Side chain swaps in a minibinder against a plasmid stabilization protein

Our target is a plasmid stabilization protein from Flavobacteriales, or possibly one domain of it: MKVIYSKNALITLHEIIEFLEYRWTEKEIQNLNNDLEKLIESLRDKIISYPKIDSKANLRFAFIGKKQIKVFFETHNDSVEILLFWANKKDPKHLKFLLNLK

We start from this 75-residue minibinder: SPAAKLRKFLAIMRDIKASIEVVKRELAEQGGSAQNLEDIRILEKFFRTLNRLERLYERIVRKMEREEARQQQNQ

In silico complex, binder last:
């Protein structure tokens, strides 16, 4: 299974990493990195089939960073596209705008 | 092993870097709108950040690998 990063995913991940570096917390960057690695491996293994939950939605999310960050992704037959890294407390209207692609 | 897990994360960082280059090319092909140029600049900054982090974690993983190899030989 191929993992694809959208432009918005790349930009929002950069913002998160930049924020963590500003705080000068290498342990938090390492923890984020470990959580991301586990998520990517889980997505690549695709041992669990993803049942259709909603007629409109292949959209799902996972928490990383002690539930501080939602990772939104879409599943497809041969790939997973990571759409956005979203820190909690951000404006929900902006979130809906960025996910308008669903 | 801890070193192997960190090597897998380094591979993810390289995949992200490759994705940055693809997205930059796509934005450049769409033309030079102000938003596209700003997005390219942001992605270039992220690429530099990932390069710096990759160098840091490569040093860490090489140290881990040396320690793992020593433990395998000390029997």
């Amino acid at each position: 299974m191929k993992v694809i990063y959208s432009k918005n995913a790349l930009i929002t991940l950069h913002e998160i990493i930049e924020f963590l570096e500003y705080r000068w917390t290498e342990k938090e960057i390492q923890n984020l990195n470990n959580d991301l690695e586990k998520l990517i491996e889980s997505l690549r293994d695709k041992i669990i089939s993803y049942p259709k939950i909603d007629s409109k939605a292949n959209l799902r999310f996972a928490f990383i960073g002690k539930k501080q960050i939602k990772v939104f992704f879409e599943t497809h037959n041969d790939s997973v596209e990571i759409l956005l890294f979203w820190a909690n407390k951000k404006d929900p209207k902006h979130l809906k705008f960025l996910l308008n692609l669903k | 092993s801890p070193a192997a897990k960190l090597r897998k994360f380094l591979a993810i960082m390289r995949d992200i870097k490759a994705s940055i280059e693809v997205v930059k090319r796509e934005l450049a092909e769409q033309g030079g709108s102000a938003q596209n140029l700003e997005d390219i600049r942001i992605l270039e900054k992220f690429f530099r950040t990932l390069n710096r982090l990759e160098r840091l974690y490569e040093r860490i993983v090489r140290k881990m690998e040396r320690e793992e190899a020593r433990q395998q030989q000390n029997q």

The site is mostly helical. On the target, one stretch runs from K7 to E21, including L10, L13, H14 and I17, and another from I29 to R44, including N33, L36, E37 and I40. A strand contributes Y5.

The binder covers this with two helices. The first offers F9, I12, S19 and V23, among others, and the second D39, K45 and F46. Every structure and outcome here is a computed best guess, and nothing has been measured.

Round one swaps V23W, D39Q and F46Y into the binder. Against the target, this variant is predicted to perform worse than the starting design, which we keep. Binder W23 gains a hydrogen bond to the backbone of target Y5, but Q39 trades a salt bridge with target K7 for a hydrogen bond. Y46 keeps its neighbours while bringing a hydroxyl to a largely greasy patch. Any of these could be responsible.

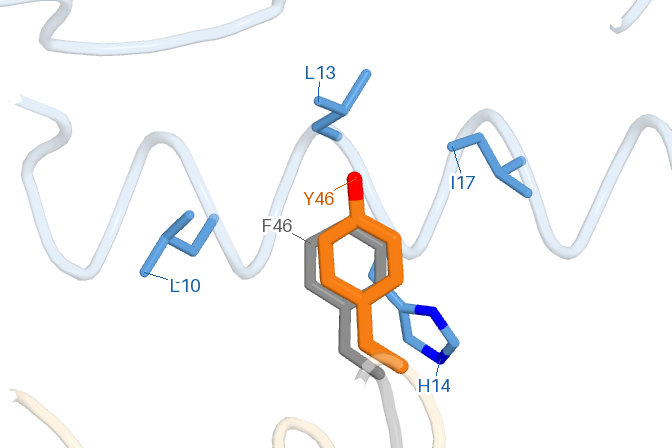
F46Y beside target L10, L13, H14 and I17, with the old side chain gray, the new one orange and target residues blue. Only one of the repeated predictions is pictured each time, with dashes for its possible hydrogen bonds; a bond that most other predictions lack is treated as absent in the text.

With A4V, K5R and G32P in round two, predicted binding goes up, and all three carry forward. Binder position 4, in the first helix, and 32, in a loop, make no steady target contact before or after. R5 now lies near the like charge of target K38. The gain may come from a new salt bridge between binder K8 and target E41, though we cannot credit any one swap.

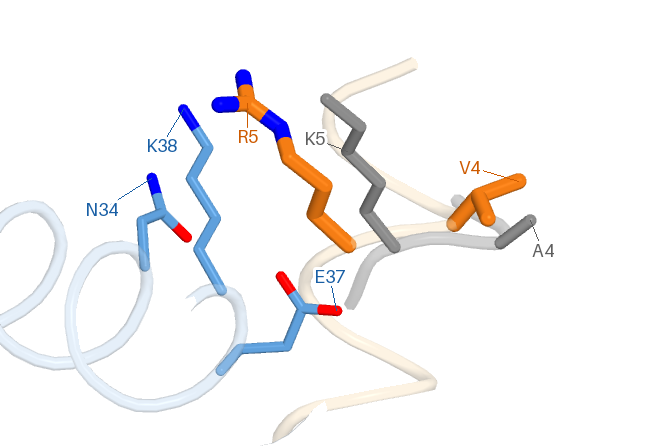
K5R and A4V with target N34, E37 and K38.

Round three puts F9S and I12L on the binder, and modelled affinity roughly matches the best design so far, which stays. The small serine only grazes the target where phenylalanine rested against N33 and L36. Leucine shifts from target I40 to L36, perhaps making up part of that loss.

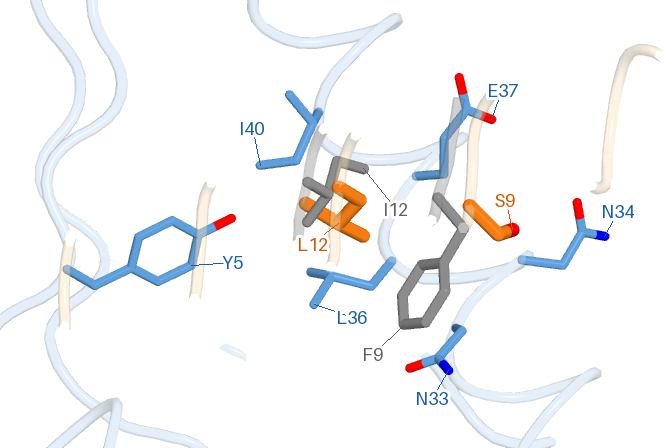
I12L and F9S with target N33, L36, E37 and I40.

In round four, the I12V and D39N variant is predicted to outperform the best design so far, and replaces it. The smaller valine still meets target E37 and I40. Asparagine gives up the salt bridge to target K7 and keeps its contact with I11. That bridge seems dispensable, but the contacts don't explain the gain.

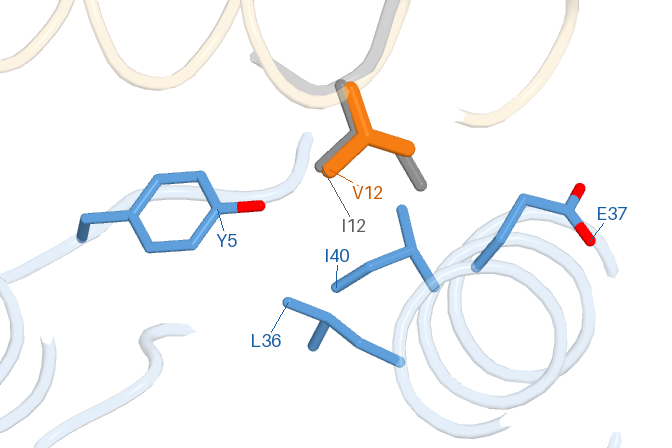
I12V with target L36, E37 and I40.

Round five tries F9W and I42L, and predicted binding falls sharply, so both are dropped. Tryptophan keeps target N33 and L36 but loses E37, possibly because the larger ring fits awkwardly. Binder position 42, in the second helix, hardly reaches the target either way.

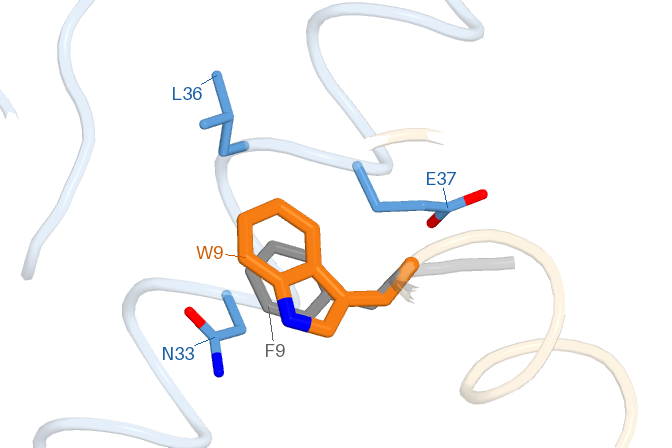
F9W with target N33, L36 and E37.

Round six brings R5D, V23S and F46L. Computed affinity drops far below the best design so far, and we discard them. Binder position 5, which had settled against target N34 and K38, lets go. Serine only brushes target K7 and L10, and leucine misses L13 and I17, which the phenylalanine ring covered. Thinner packing is a plausible cause.

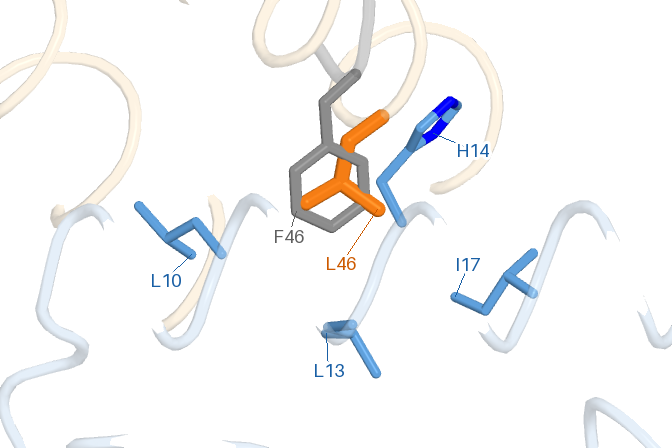
F46L with target L10, L13, H14 and I17.

In round seven, the V12T and V23M variant is predicted to do much worse, and is set aside. Methionine keeps valine's contacts with target K7 and L10. Threonine is about valine's size but polar, and it loses target I40, while binder F9 slips off L36 and E37. That suggests position 12 prefers a nonpolar group.

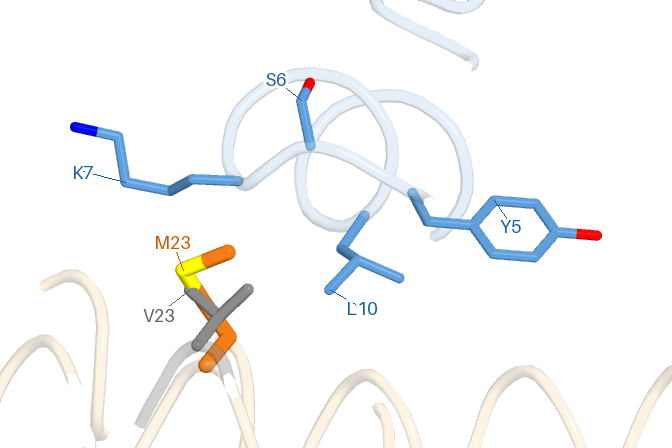
V23M with target Y5, K7 and L10.

With V12M and I20L in round eight, modelled binding goes down steeply, and neither stays. Binder position 20 still touches target L10. Methionine adds target L36 to valine's contacts, but binder F9 loses L36 and E37, so the longer chain may be crowding its neighbour.

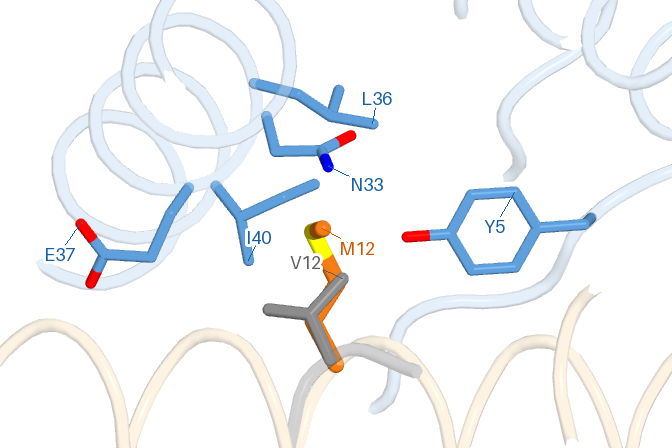
V12M with target L36, E37 and I40.

Round nine places K8H and V23A on the binder. Predicted affinity is greatly reduced, and we move on without them. Histidine, shorter and mostly uncharged, stays against target E37 but loses lysine's salt bridge to E41. Alanine gives up target K7 and scarcely reaches L10. Both losses could matter.

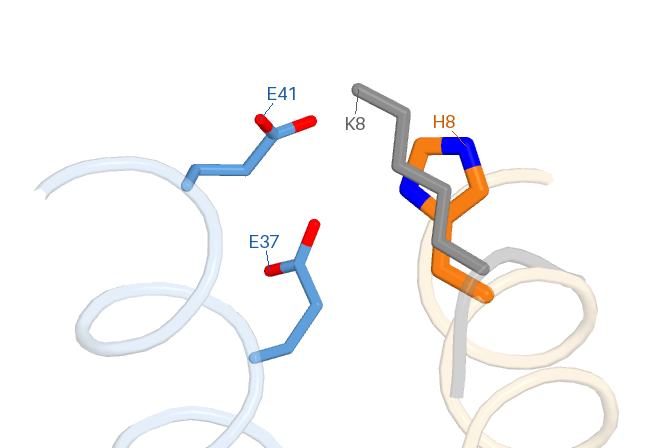
K8H with target E37 and E41.

Round ten combines F9M, V12I and F46L. The variant is expected to perform far worse, so the best design so far stands. Methionine leaves target L36 and reaches Q30 and N34, while isoleucine picks up L36. Leucine at binder position 46 again misses target L13 and I17, a recurring loss, though never tested alone.

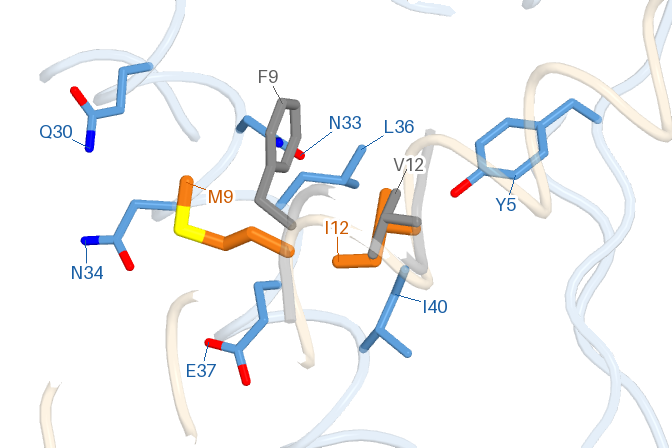
F9M and V12I with target Q30, N33, N34, L36, E37 and I40.

With R5K and S19N in round eleven, predicted binding drops a long way, and both are discarded. Lysine keeps arginine's charge but loses its contact with target N34 and K38. Asparagine hydrogen bonds to the backbone of target Y5 but leaves L10, where the small serine fitted. The new bond apparently cannot make up for the losses.

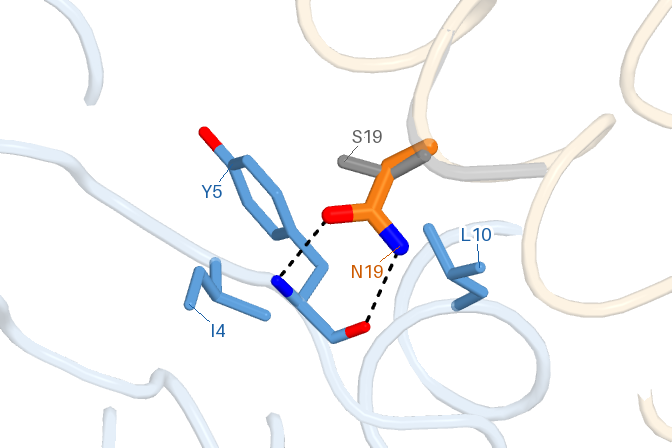
S19N with target Y5 and L10.

Round twelve swaps in V23E and L53F. Modelled affinity decreases, and neither is kept. Phenylalanine, in the binder's second helix, rests on target I17 and E21, which leucine only skimmed. Glutamate keeps target K7 and L10 but forms no salt bridge, so placing its charge against a leucine may be costly.

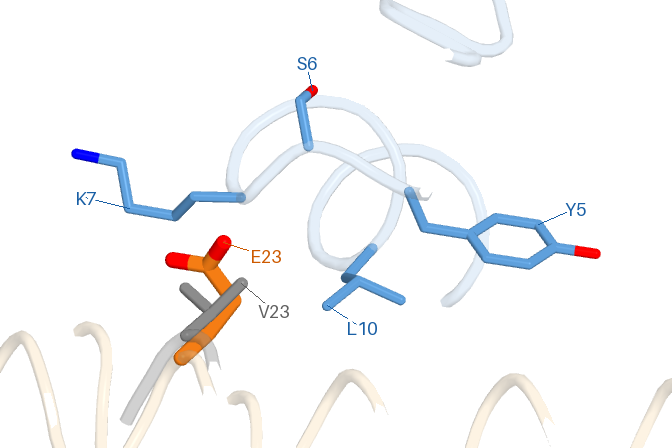
V23E with target K7 and L10.

Round thirteen tests K8E alone. The variant is predicted to fare much worse, so lysine stays. Reversing the charge removes the salt bridge to target E41 and sets an acid beside target E37. Binder F9 loses contacts too. Together with the histidine variant, this suggests the acidic patch wants a positive partner.

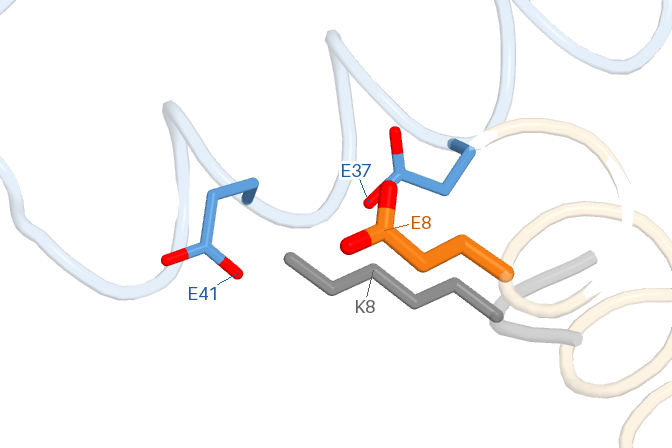
K8E with target E37 and E41.

With F9R and I42V in round fourteen, computed binding falls heavily, and we keep neither. Arginine makes hydrogen bonds with target N33 and N34 but abandons L36, while valine settles against target H14. Polar bonds may be a poor trade for the ring's packing here.

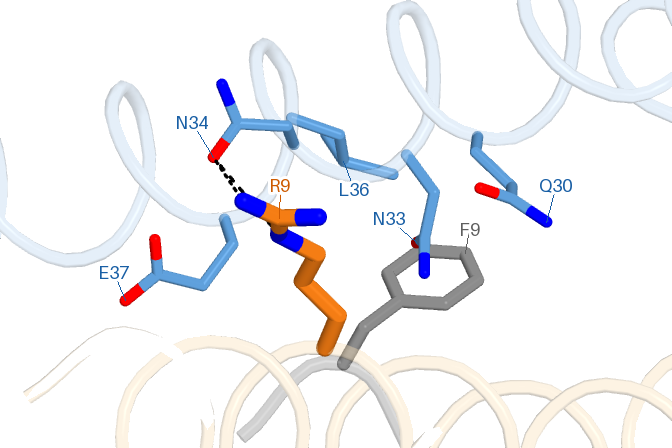
F9R with target N33, N34, L36 and E37.

Round fifteen puts F9K and S19V on the binder. Predicted affinity is far lower, and both are dropped. Phenylalanine had rested on target N33, L36 and E37, and serine on Y5 and L10. The variant has no reliable bound arrangement, so there are no new contacts to interpret.

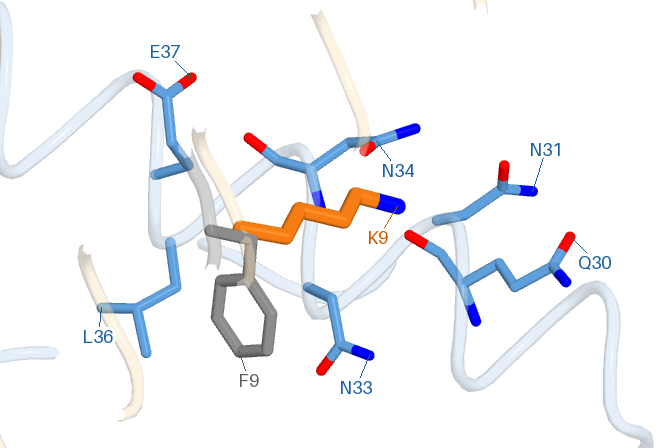
F9K laid onto the earlier design's pose, with target N33, L36 and E37.

In round sixteen, the R5Y variant is predicted to perform far below the best design so far, so arginine remains. The tyrosine hydrogen bonds to target N34 but gives up K38, and binder F9 comes away from L36 and E37. Perhaps arginine helps seat this end of the helix, despite the like charge nearby.

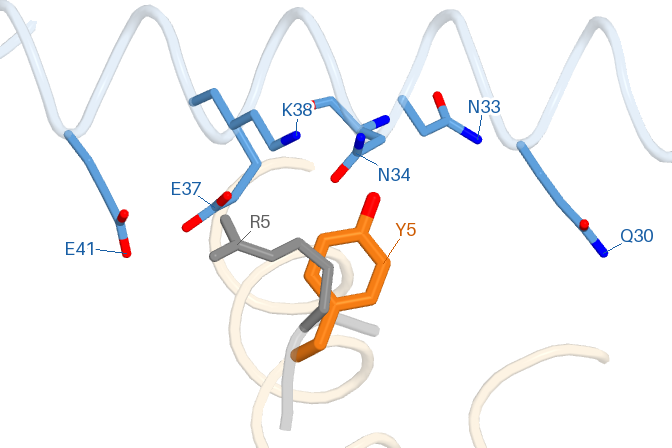
R5Y with target N34, E37 and K38.

With L53K in round seventeen, predicted binding rises, and the swap carries forward. Leucine made only glancing contact with target I17 and E21, whereas lysine forms a salt bridge with E21. Nothing else was swapped, so matching that charge is the likely reason.

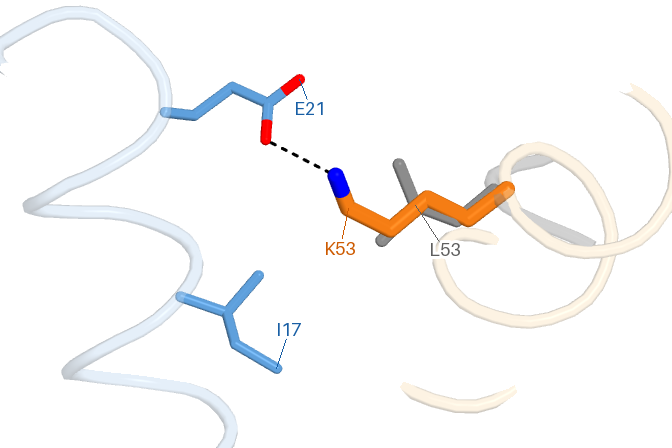
L53K with target I17 and E21.

Round eighteen places D15T on the binder. Modelled affinity is about level with the best design so far, and we keep aspartate. Threonine loses the salt bridge to target R44 and only brushes Y5. That bridge also vanished in several poorer variants, but this result suggests it contributes little.

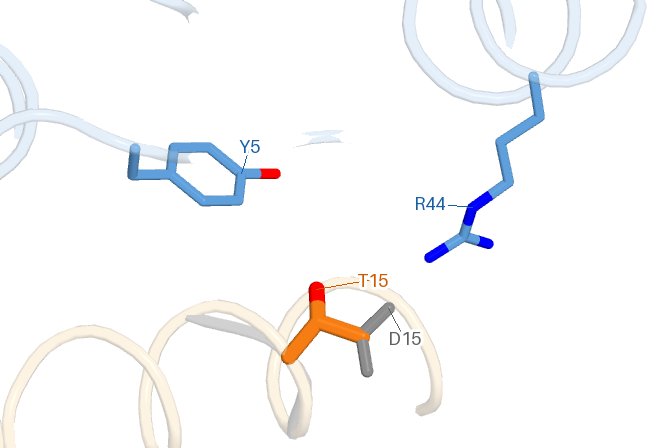
D15T with target Y5 and R44.

The overall best design carries A4V, K5R, I12V, G32P, D39N and L53K. It is predicted to bind far better than the start, with a confidently modelled interface: SPAVRLRKFLAVMRDIKASIEVVKRELAEQGPSAQNLENIRILEKFFRTLNRKERLYERIVRKMEREEARQQQNQ

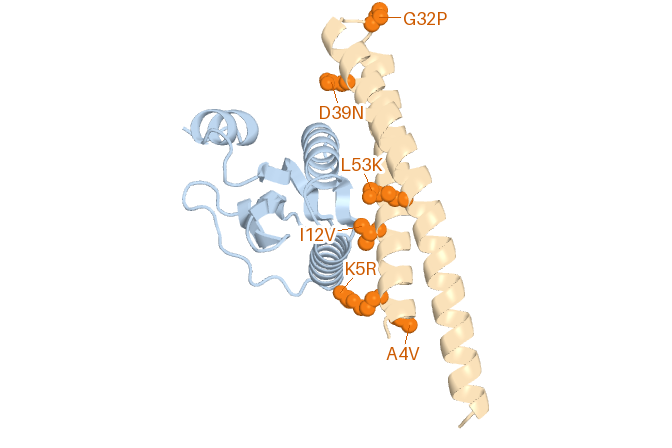
The final complex, with the target pale blue, the binder pale orange and side chains that differ from the start as orange spheres.

So what does this target want? The predictions favor a compact nonpolar core with positive charges facing the target's glutamates. The clearest evidence is for binder K8 against target E41 and binder K53 against target E21. Binder K45 also pairs with target E18, though it was never varied. Arginine is favored at binder position 5, for less obvious reasons.

In the core, the predictions favor binder F46 over target L10, L13, H14 and I17, V12 against target E37 and I40, and a small S19 and V23 around target L10. They also favor binder F9 by target N33 and E37, although serine was tolerated there alongside I12L. These preferences come from combined swaps, so hold them loosely.

The predictions argue against an acid at binder position 8, bulkier or charged replacements for F9, and shrinking V23 or F46. Salt bridges to target K7 and R44 look optional, and extra hydrogen bonds are no guarantee of better predicted binding, especially when they cost existing packing.